# Editing an antibody Fv against a rhodanese-like domain

An arginine, set in a helix just past a short glycine-rich loop, was the landmark of this site, with an aromatic patch nearby. The target was a rhodanese-like domain-containing protein from a Candidatus Competibacteraceae bacterium. Every structure and outcome described here came from prediction, and none from experiment.

Target sequence: MSLRKIAIAVGLLLTAVAGAEPVQDIDNTQLQDLIAAGVPVIDVRTAGEWQQTGIIAGSHLMTFFDEQGKYDAQGWLQALQRIAQPDQPVALICATGGRTKAIGQFLNTQVGYQQVYNVGEGIYAWMKAGHEVVPVE

Starting Fv: VH: EVQLVESGGGLVQPGGSLRLSCAASGYPLFFDYLHWVRQAPGKGLEWVGMINPRSGFTRFNPNFKDRFTISADTSKNTAYLQMNSLRAEDTAVYYCATDRDGGFGLDYWGQGTLVTVSS VL: DIQMTQSPSSLSASVGDRVTITCKSSQSVIHPVLGLNLLAWYQQKPGKAPKLLIYWASELESGVPSRFSGSGSGTDFTLTISSLQPEDFATYYCQQSNSDPLTFGQGTKVEIK

Structure prediction before any mutation:
């Protein structure tokens, strides 16, 4: 089914959350469709994780939690806003979808991103299904 | 399906040492955070600590930091709890549990292994 | 440490009753950046491991019956069982993940009347 951009009636443009959707958990097929549609994919893992598994080609590599669980959310958001604004779709991937479910909820409810996709089983399921990953340098 | 199996519990004298294992199947521990939680007989739950199996980084309840260590061997899909200088108060069932990819909930648990410290 | 205090320590109820358990933390469990209440609820039956019911205060874990719900924010939280079933007789624990060490409430035992 093609992604239909449902035209929201004029009266809904005045509500900040009228078109917002809850974070959507997506599978590999849906991720492939989003990539084909030009939706940016944000890989929130650490550099060690990227080196161990590879990445999905074209992913934006943006660590949220480092290996010790530390973060710089303001700096991370500034980097994200150069890739996708809150009214633009974004897909998030991590190892198995837990970090990105939490980060996606934060983007949706605290920051105001309206179309947030969480790869629900992460890079692990992508690789297990035999989909391609590429090395990082 | 995900399974966690603890082993290595048993009877040990005060001052002794014991190493517990947590073997995971159906899911690579590399992608997860692994916690140890204990429960003394008839008592509530107490967090012991956790490991990030990817980096080896650990966090501990301060009550155990000097006596217990946590390690993981991702090639064996197994985490370990090394307990030293054991005391009678360490008598408990020891569980391992996963916090899958940092989701802030302990979603899979093993069935536990009993450690009895008796003089 | 964040101390977690549950009320009541035990309760007796009949099948079909609405059951409410409260949990209070000594400090806020809201993640300072994510804005999530890092509060989980677990069910434990005798001789068994705990089972995750609720995370982020109100999110139902997969496979958990919809009669379980969680509510609250900051320091005050509630687990509700809308219509108690025979399999729900167990001990319930809340647990915070906002600050190390992770801490559990002392437990609430739900018994058949």
């Amino acid at each position: 089914m093609s992604l239909r951009k449902i035209a929201i009636a004029v009266g809904l443009l005045l509500t900040a959350v009228a078109g917002a959707e809850p974070v959507q958990d997506i599978d590999n097929t849906q991720l492939q469709d989003l990539i084909a549609a030009g939706v940016p994919v944000i890989d929130v893992r650490t550099a060690g994780e990227w080196q161990q598994t590879g990445i999905i080609a074209g992913s934006h590599l943006m660590t949220f939690f480092d290996e010790q669980g530390k973060y710089d959310a303001q700096g991370w958001l500034q980097a994200l806003q150069r890739i996708a604004q809150p009214d633009q779709p974004v897909a998030l991937i991590c190892a198995t979808g837990g970090r990105t479910k939490a980060i996606g909820q934060f983007l949706n409810t605290q920051v105001g991103y309206q179309q947030v996709y969480n790869v629900g089983e992460g890079i692990y399921a992508w690789m297990k299904a035999g989909h391609e990953v590429v090395p990082v340098e | 399906e995900v399974q966690l199996v603890e082993s290595g519990g048993g009877l040990v004298q005060p001052g002794g040492s014991l190493r517990l294992s947590c073997a995971a199947s159906g899911y690579p521990l590399f992608f997860d955070y692994l916690h140890w939680v204990r429960q003394a007989p008839g008592k509530g739950l107490e967090w012991v600590g956790m490991i990030n199996p990817r980096s080896g980084f650990t966090r501990f309840n301060p009550n155990f930091k000097d006596r217990f260590t946590i390690s993981a061997d991702t090639s064996k899909n197994t985490a370990y709890l090394q307990m030293n200088s054991l005391r009678a108060e360490d008598t408990a069932v020891y569980y391992c549990a996963t916090d899958r990819d940092g989701g802030f909930g302990l979603d899979y648990w093993g069935q536990g292994t009993l450690v009895t410290v008796s003089s | 440490d964040i101390q977690m205090t549950q009320s009541p320590s035990s309760l007796s109820a009949s099948v079909g009753d609405r059951v409410t358990i409260t949990c209070k933390s000594s400090q806020s469990v809201i993640h300072p950046v994510l804005g999530l209440n890092l509060l989980a609820w677990y069910q434990q039956k005798p001789g068994k491991a705990p089972k995750l019911l609720i995370y982020w205060a109100s999110e139902l874990e997969s496979g958990v019956p919809s009669r379980f719900s969680g509510s609250g924010s900051g320091t005050d939280f509630t687990l509700t069982i809308s219509s108690l079933q025979p399999e729900d007789f167990a001990t319930y624990y809340c647990q915070q993940s906002n600050s190390d060490p992770l801490t559990f409430g002392q437990g609430t035992k739900v018994e058949i009347k």

Numbering runs sequentially along each chain. Binder residues carry VH or VL, and all others belong to the target.

In the starting model, VH Asp101 met that arginine, Arg99, and the preceding loop. CDR-H1 lay against Tyr124, CDR-H2 reached Glu49, Glu67 and Gln68, and CDR-L1 covered Tyr71 and Phe106.

## VH proline 28 to lysine

This edit was predicted to reduce affinity relative to the starting design. The proline, in CDR-H1, had rested against Tyr124, whereas the lysine found no lasting partner. VH Tyr27 also left Thr96, and VH Asp101 lost part of its hold on the loop. Proline restricts its backbone, so replacing it may have loosened CDR-H1.

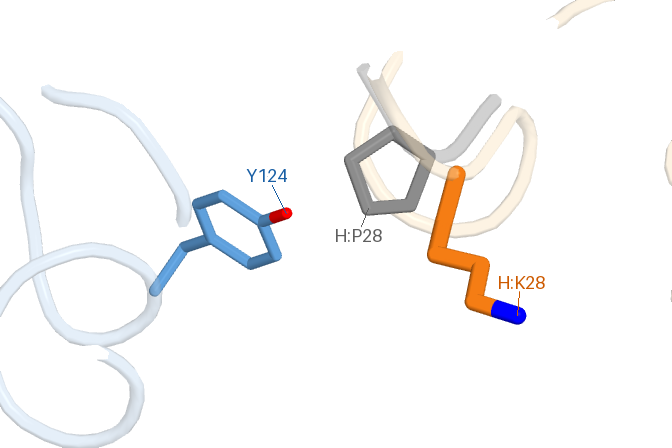
VH proline 28 to lysine beside Tyr124, with the old side chain gray, the new one orange and target residues blue. Throughout, dashed lines are the polar contacts of just the one model drawn; the discussion ignores those that don't recur across predictions.

## VH arginine 54 to tyrosine

The edit was a large loss for predicted binding. This CDR-H2 arginine had formed a salt bridge with Glu49, despite lying near the like-charged Arg99. With tyrosine, the complex could not be modelled reliably. The salt bridge, which a neutral ring cannot make, was plausibly an anchor.

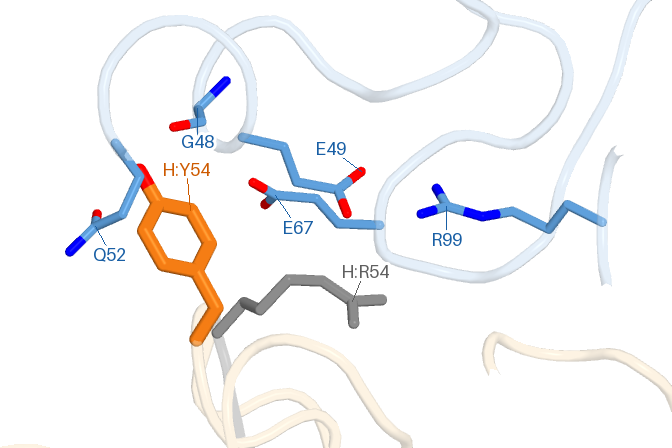
VH arginine 54 to tyrosine, with Glu49, Gln52, Glu67 and Arg99.

## VH proline 28 to tyrosine

With tyrosine here, the binder fell far short of the starting design in predicted binding. No dependable arrangement emerged to replace the proline's contact with Tyr124. Together with the lysine result, this suggested that the position suited a compact, rigid residue.

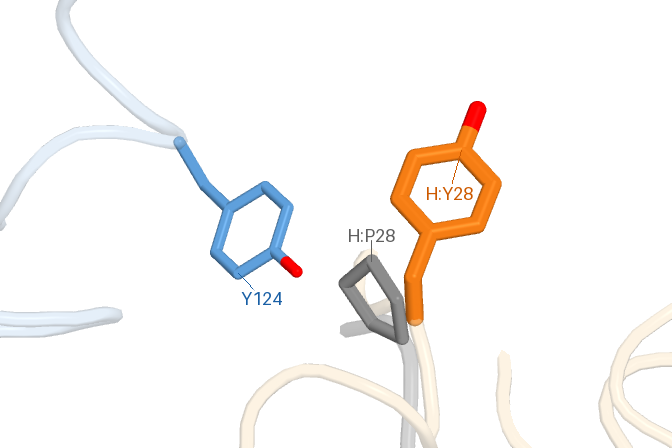
VH proline 28 to tyrosine, near Tyr124.

## VH phenylalanine 31 to tyrosine

This variant was expected to bind about as well as the starting design, which stayed in place. Both rings lay against Thr53, Ala95 and Tyr124, so the hydroxyl seemed to be tolerated. Nearby, VH Asp32 gained a hydrogen bond to Thr96 and VH Phe104 met Gly98, while VH Asp101 slipped from Cys94 and Ala95.

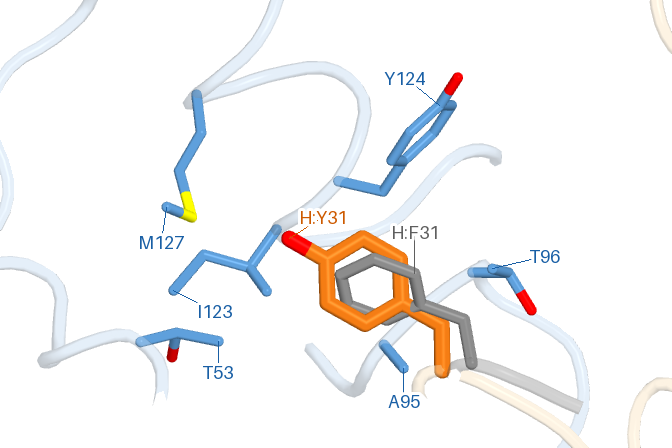
VH phenylalanine 31 to tyrosine, among Thr53, Ala95, Thr96 and Tyr124.

## VH arginine 100 to tyrosine and VL tyrosine 55 to glutamate

The pair was predicted to reduce affinity sharply. The CDR-H3 arginine had only grazed Thr96 and Gly98, and the VL framework tyrosine had hydrogen-bonded to Lys101. A glutamate might in principle pair with that lysine, but the variant gave no trustworthy model, and neither edit could be singled out.

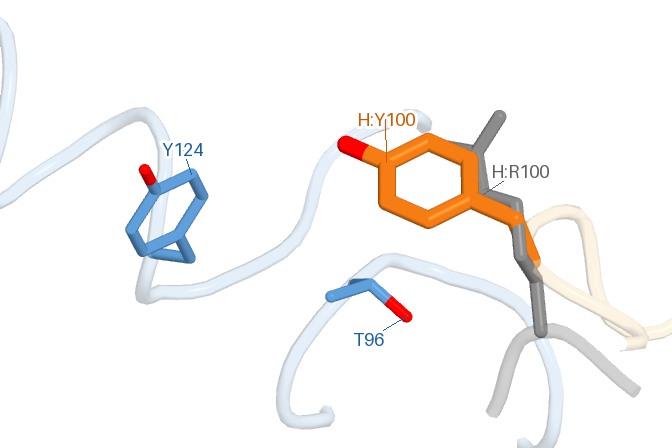
VH arginine 100 to tyrosine, with Thr96 and Tyr124.

## VL histidine 31 to methionine

This edit was a gain for predicted binding, and the variant became the best design so far. The CDR-L1 histidine had contacted Tyr71, and the methionine reached Phe65 as well. The backbone of VL Pro32 now hydrogen-bonded to Tyr71, and VL Leu34 settled against the same ring. A flexible, nonpolar side chain probably fitted this aromatic patch better, outweighing contacts lost at Glu67 and Gln105.

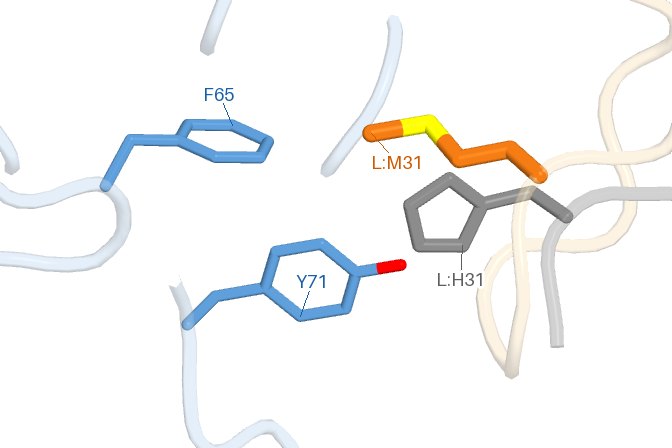
VL histidine 31 to methionine, beside Phe65 and Tyr71.

## VL proline 32 to tyrosine

In the prediction, this variant underperformed the best design so far. The backbone hydrogen bond to Tyr71 disappeared, the new ring made no persistent contact, and VL Leu34 also left Tyr71. The proline had probably shaped CDR-L1 so that both interactions could form.

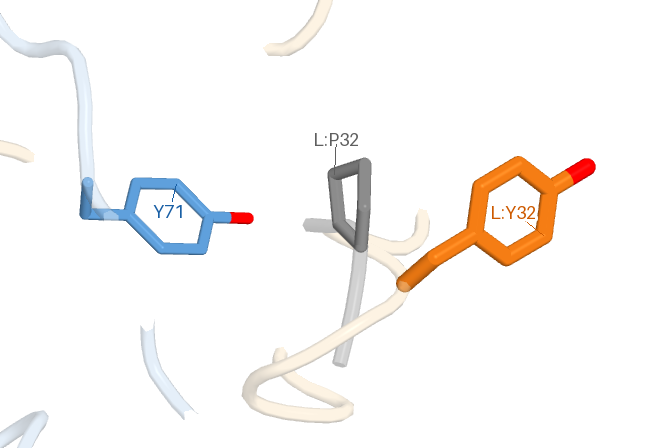
VL proline 32 to tyrosine, near Tyr71.

## VH proline 28 to serine and VH phenylalanine 31 to aspartate

This variant was expected to bind much less avidly than the best design so far. The serine lost the proline's contact with Tyr124. The aspartate touched and hydrogen-bonded to Tyr124 but gave up Thr53 and Ala95, and the Fv shifted on the target. A small charged group was probably a poor substitute for the ring, although losing the proline could also account for the drop.

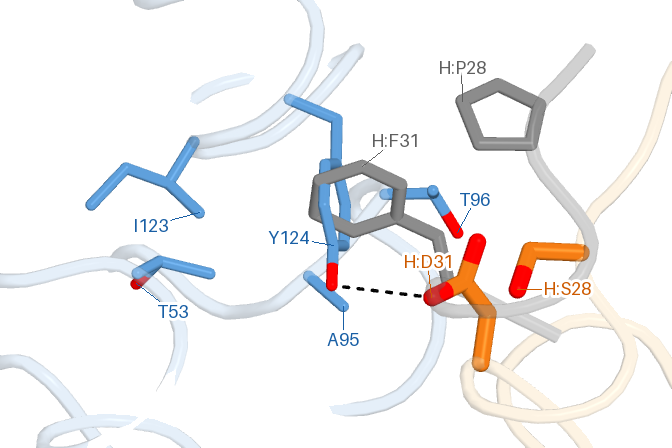
VH proline 28 to serine and VH phenylalanine 31 to aspartate, with Thr53, Ala95 and Tyr124.

## VH arginine 100 to lysine and VH aspartate 101 to glycine

These CDR-H3 edits were predicted to enhance affinity, and both were carried forward. The aspartate had hydrogen-bonded to the backbone from Ala95 to Gly98 and formed a salt bridge with Arg99, while the glycine merely brushed Gly98 and Arg99. The lysine lay against Gly98, where the arginine had just skimmed Thr96. VH Asn52 and VH Ser55 regained Glu67, and VL Leu36 regained Gln105.

Burying a carboxylate means stripping away its water, so the aspartate's bonds may have been worth less than they appeared. Neither edit was tested alone, so the credit belonged to the pair.

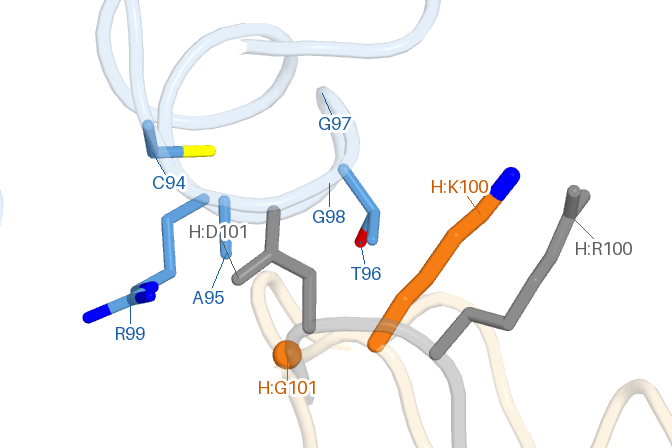
VH arginine 100 to lysine and VH aspartate 101 to glycine, beside the stretch from Cys94 to Arg99.

## VH phenylalanine 104 to glutamate

The edit was a gain for predicted binding and joined the best design so far. The CDR-H3 ring had touched Gly98 and Lys101, and the glutamate kept only Gly98. VH Lys100 gained a backbone-to-backbone hydrogen bond with Arg99, and VH Asp32 closed against Thr96. No salt bridge to the glutamate appeared, so removing the ring may simply have let the loop sit better.

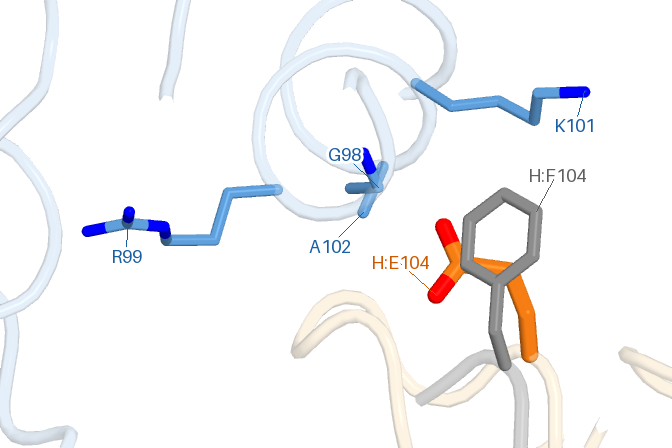
VH phenylalanine 104 to glutamate, with Gly98, Arg99 and Lys101.

## VL leucine 34 to tyrosine and VL leucine 36 to alanine

This variant underperformed the best design so far by a wide predicted margin. VL Leu34 had nestled among Phe64, Tyr71 and Phe106. The tyrosine kept Phe106 but turned toward Ala102 and Gln105, which the shortened VL residue 36 no longer reached. VL Met31 lost Phe65, and VL Pro32 lost its bond to Tyr71. Together, the edits apparently disturbed the fit of CDR-L1 in the aromatic patch.

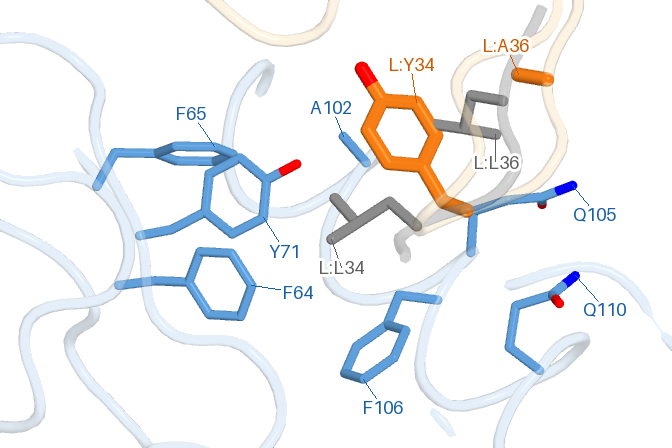
VL leucine 34 to tyrosine and VL leucine 36 to alanine, with Phe64, Tyr71, Ala102, Gln105 and Phe106.

## VH glutamate 104 to asparagine and VL tyrosine 55 to tryptophan

This variant was expected to bind much as the best design so far did, and it was not kept. The asparagine touched Gly98 more lightly than the glutamate had, while the tryptophan leaned on Lys101, which the tyrosine by then scarcely reached. Either the effects cancelled or both were small, hinting that a charge at VH position 104 was dispensable.

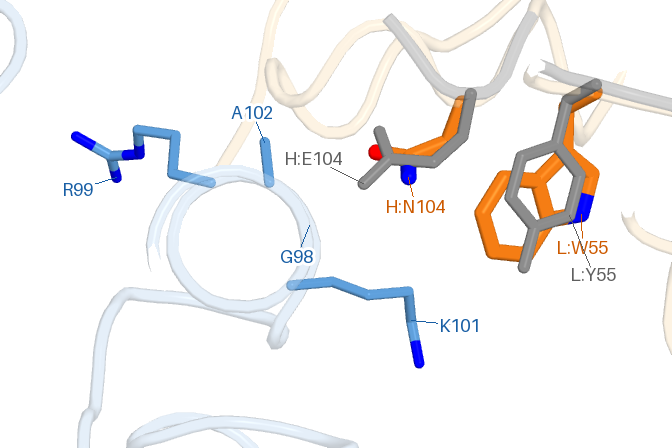
VH glutamate 104 to asparagine and VL tyrosine 55 to tryptophan, with Gly98 and Lys101.

## VH phenylalanine 30 to tyrosine

This CDR-H1 edit was predicted to preserve affinity and was not carried forward. The tyrosine met Gln52 more fully than the phenylalanine had, and VH Tyr27 reached Tyr124. These gains may have been offset, since VH Asp32 eased away from Thr96 and VH Lys100 lost its backbone bond to Arg99.

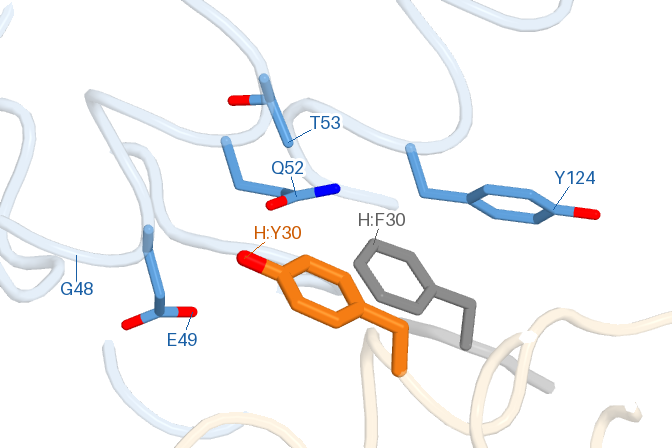
VH phenylalanine 30 to tyrosine, with Gln52, Thr53 and Tyr124.

## VH aspartate 32 to glutamate and VL glycine 35 to phenylalanine

The pair was neutral for predicted binding and was set aside. The longer acid kept the contact and hydrogen bond with Thr96, and the phenylalanine reached Gln110 from a position that had lacked a steady partner. The VH Lys100 bond to Arg99 was lost again. Covering more surface brought no evident net benefit.

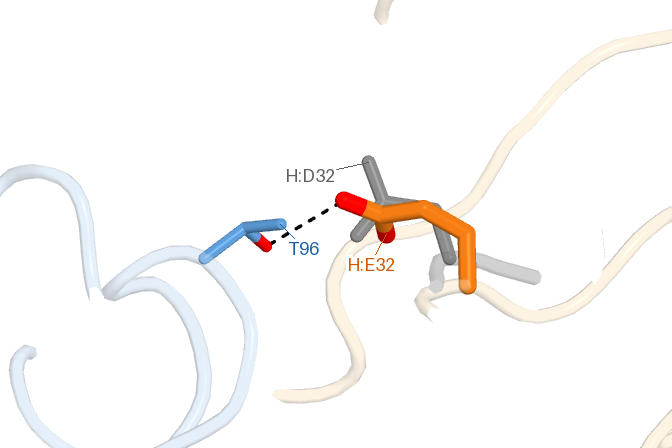
VH aspartate 32 to glutamate, beside Thr96.

## VH phenylalanine 57 to valine and VL tyrosine 55 to leucine

In the prediction, this variant underperformed the best design so far. The valine still touched Gln68, and the leucine, like the tyrosine, hardly reached Lys101. VL Glu59 gained a salt bridge with Lys101, while VH Lys100 lost its bond to Arg99. That bond had also vanished in neutral variants, so the contacts did not explain the decline.

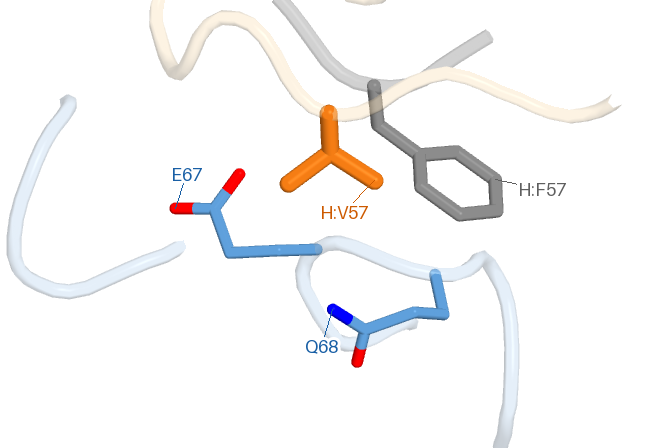
VH phenylalanine 57 to valine, with Glu67 and Gln68.

## VH glycine 102 to serine

This variant was expected to bind far less avidly than the best design so far. The CDR-H3 glycine had sat lightly against Gly98, Arg99 and Ala102. The serine hydrogen-bonded to the Gly98 backbone, but VH Asp32 lost Thr96 altogether and VH Lys100 lost its bond to Arg99. Even a small side chain may have crowded this spot, or the loop may have needed a conformation favored by glycine.

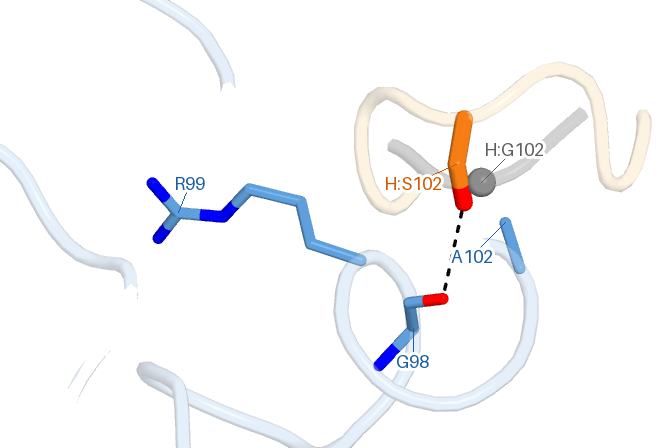
VH glycine 102 to serine, with Gly98, Arg99 and Ala102.

## The final design

The best design overall combined VL histidine 31 to methionine, VH arginine 100 to lysine, VH aspartate 101 to glycine and VH phenylalanine 104 to glutamate. It was predicted to bind far better than the start, with a confidently modelled interface.

Final Fv: VH: EVQLVESGGGLVQPGGSLRLSCAASGYPLFFDYLHWVRQAPGKGLEWVGMINPRSGFTRFNPNFKDRFTISADTSKNTAYLQMNSLRAEDTAVYYCATDKGGGEGLDYWGQGTLVTVSS VL: DIQMTQSPSSLSASVGDRVTITCKSSQSVIMPVLGLNLLAWYQQKPGKAPKLLIYWASELESGVPSRFSGSGSGTDFTLTISSLQPEDFATYYCQQSNSDPLTFGQGTKVEIK

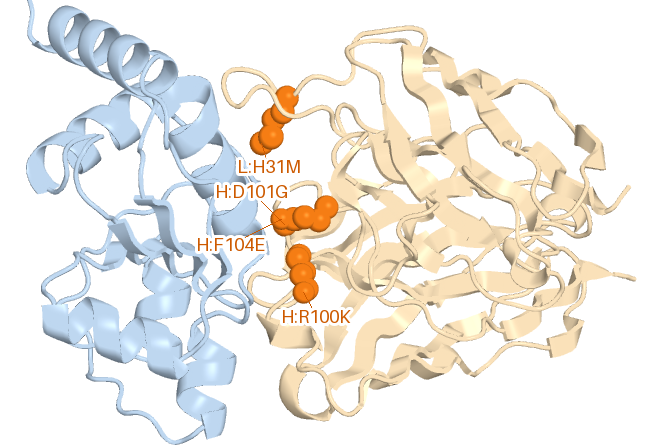
The whole final complex, with the target pale blue, the binder pale orange and side chains that differ from the start as orange spheres.

## What this target wanted from a binder

At the aromatic patch of Phe64, Phe65, Tyr71 and Phe106, the predictions favored a nonpolar CDR-L1, with methionine at VL 31, proline at VL 32 and leucine at VL 34. Beside it, VL Leu36 and VL Trp56 covered Ala102 and Gln105.

Around Gly98 and Arg99, they favored a slim CDR-H3: lysine at VH 100 together with glycine at VH 101, glycine at VH 102, and a polar residue in place of the ring at VH 104. Elsewhere, the favored designs kept arginine at VH 54 for Glu49, proline at VH 28, an aromatic ring at VH 31 for Ala95 and Tyr124, and an acid at VH 32 for Thr96.

The predictions argued against replacing either proline, giving up the Glu49 salt bridge, changing both CDR-L1 leucines together or adding a side chain at VH 102. A new hydrogen bond did little for predicted binding when the surrounding loops lost their fit.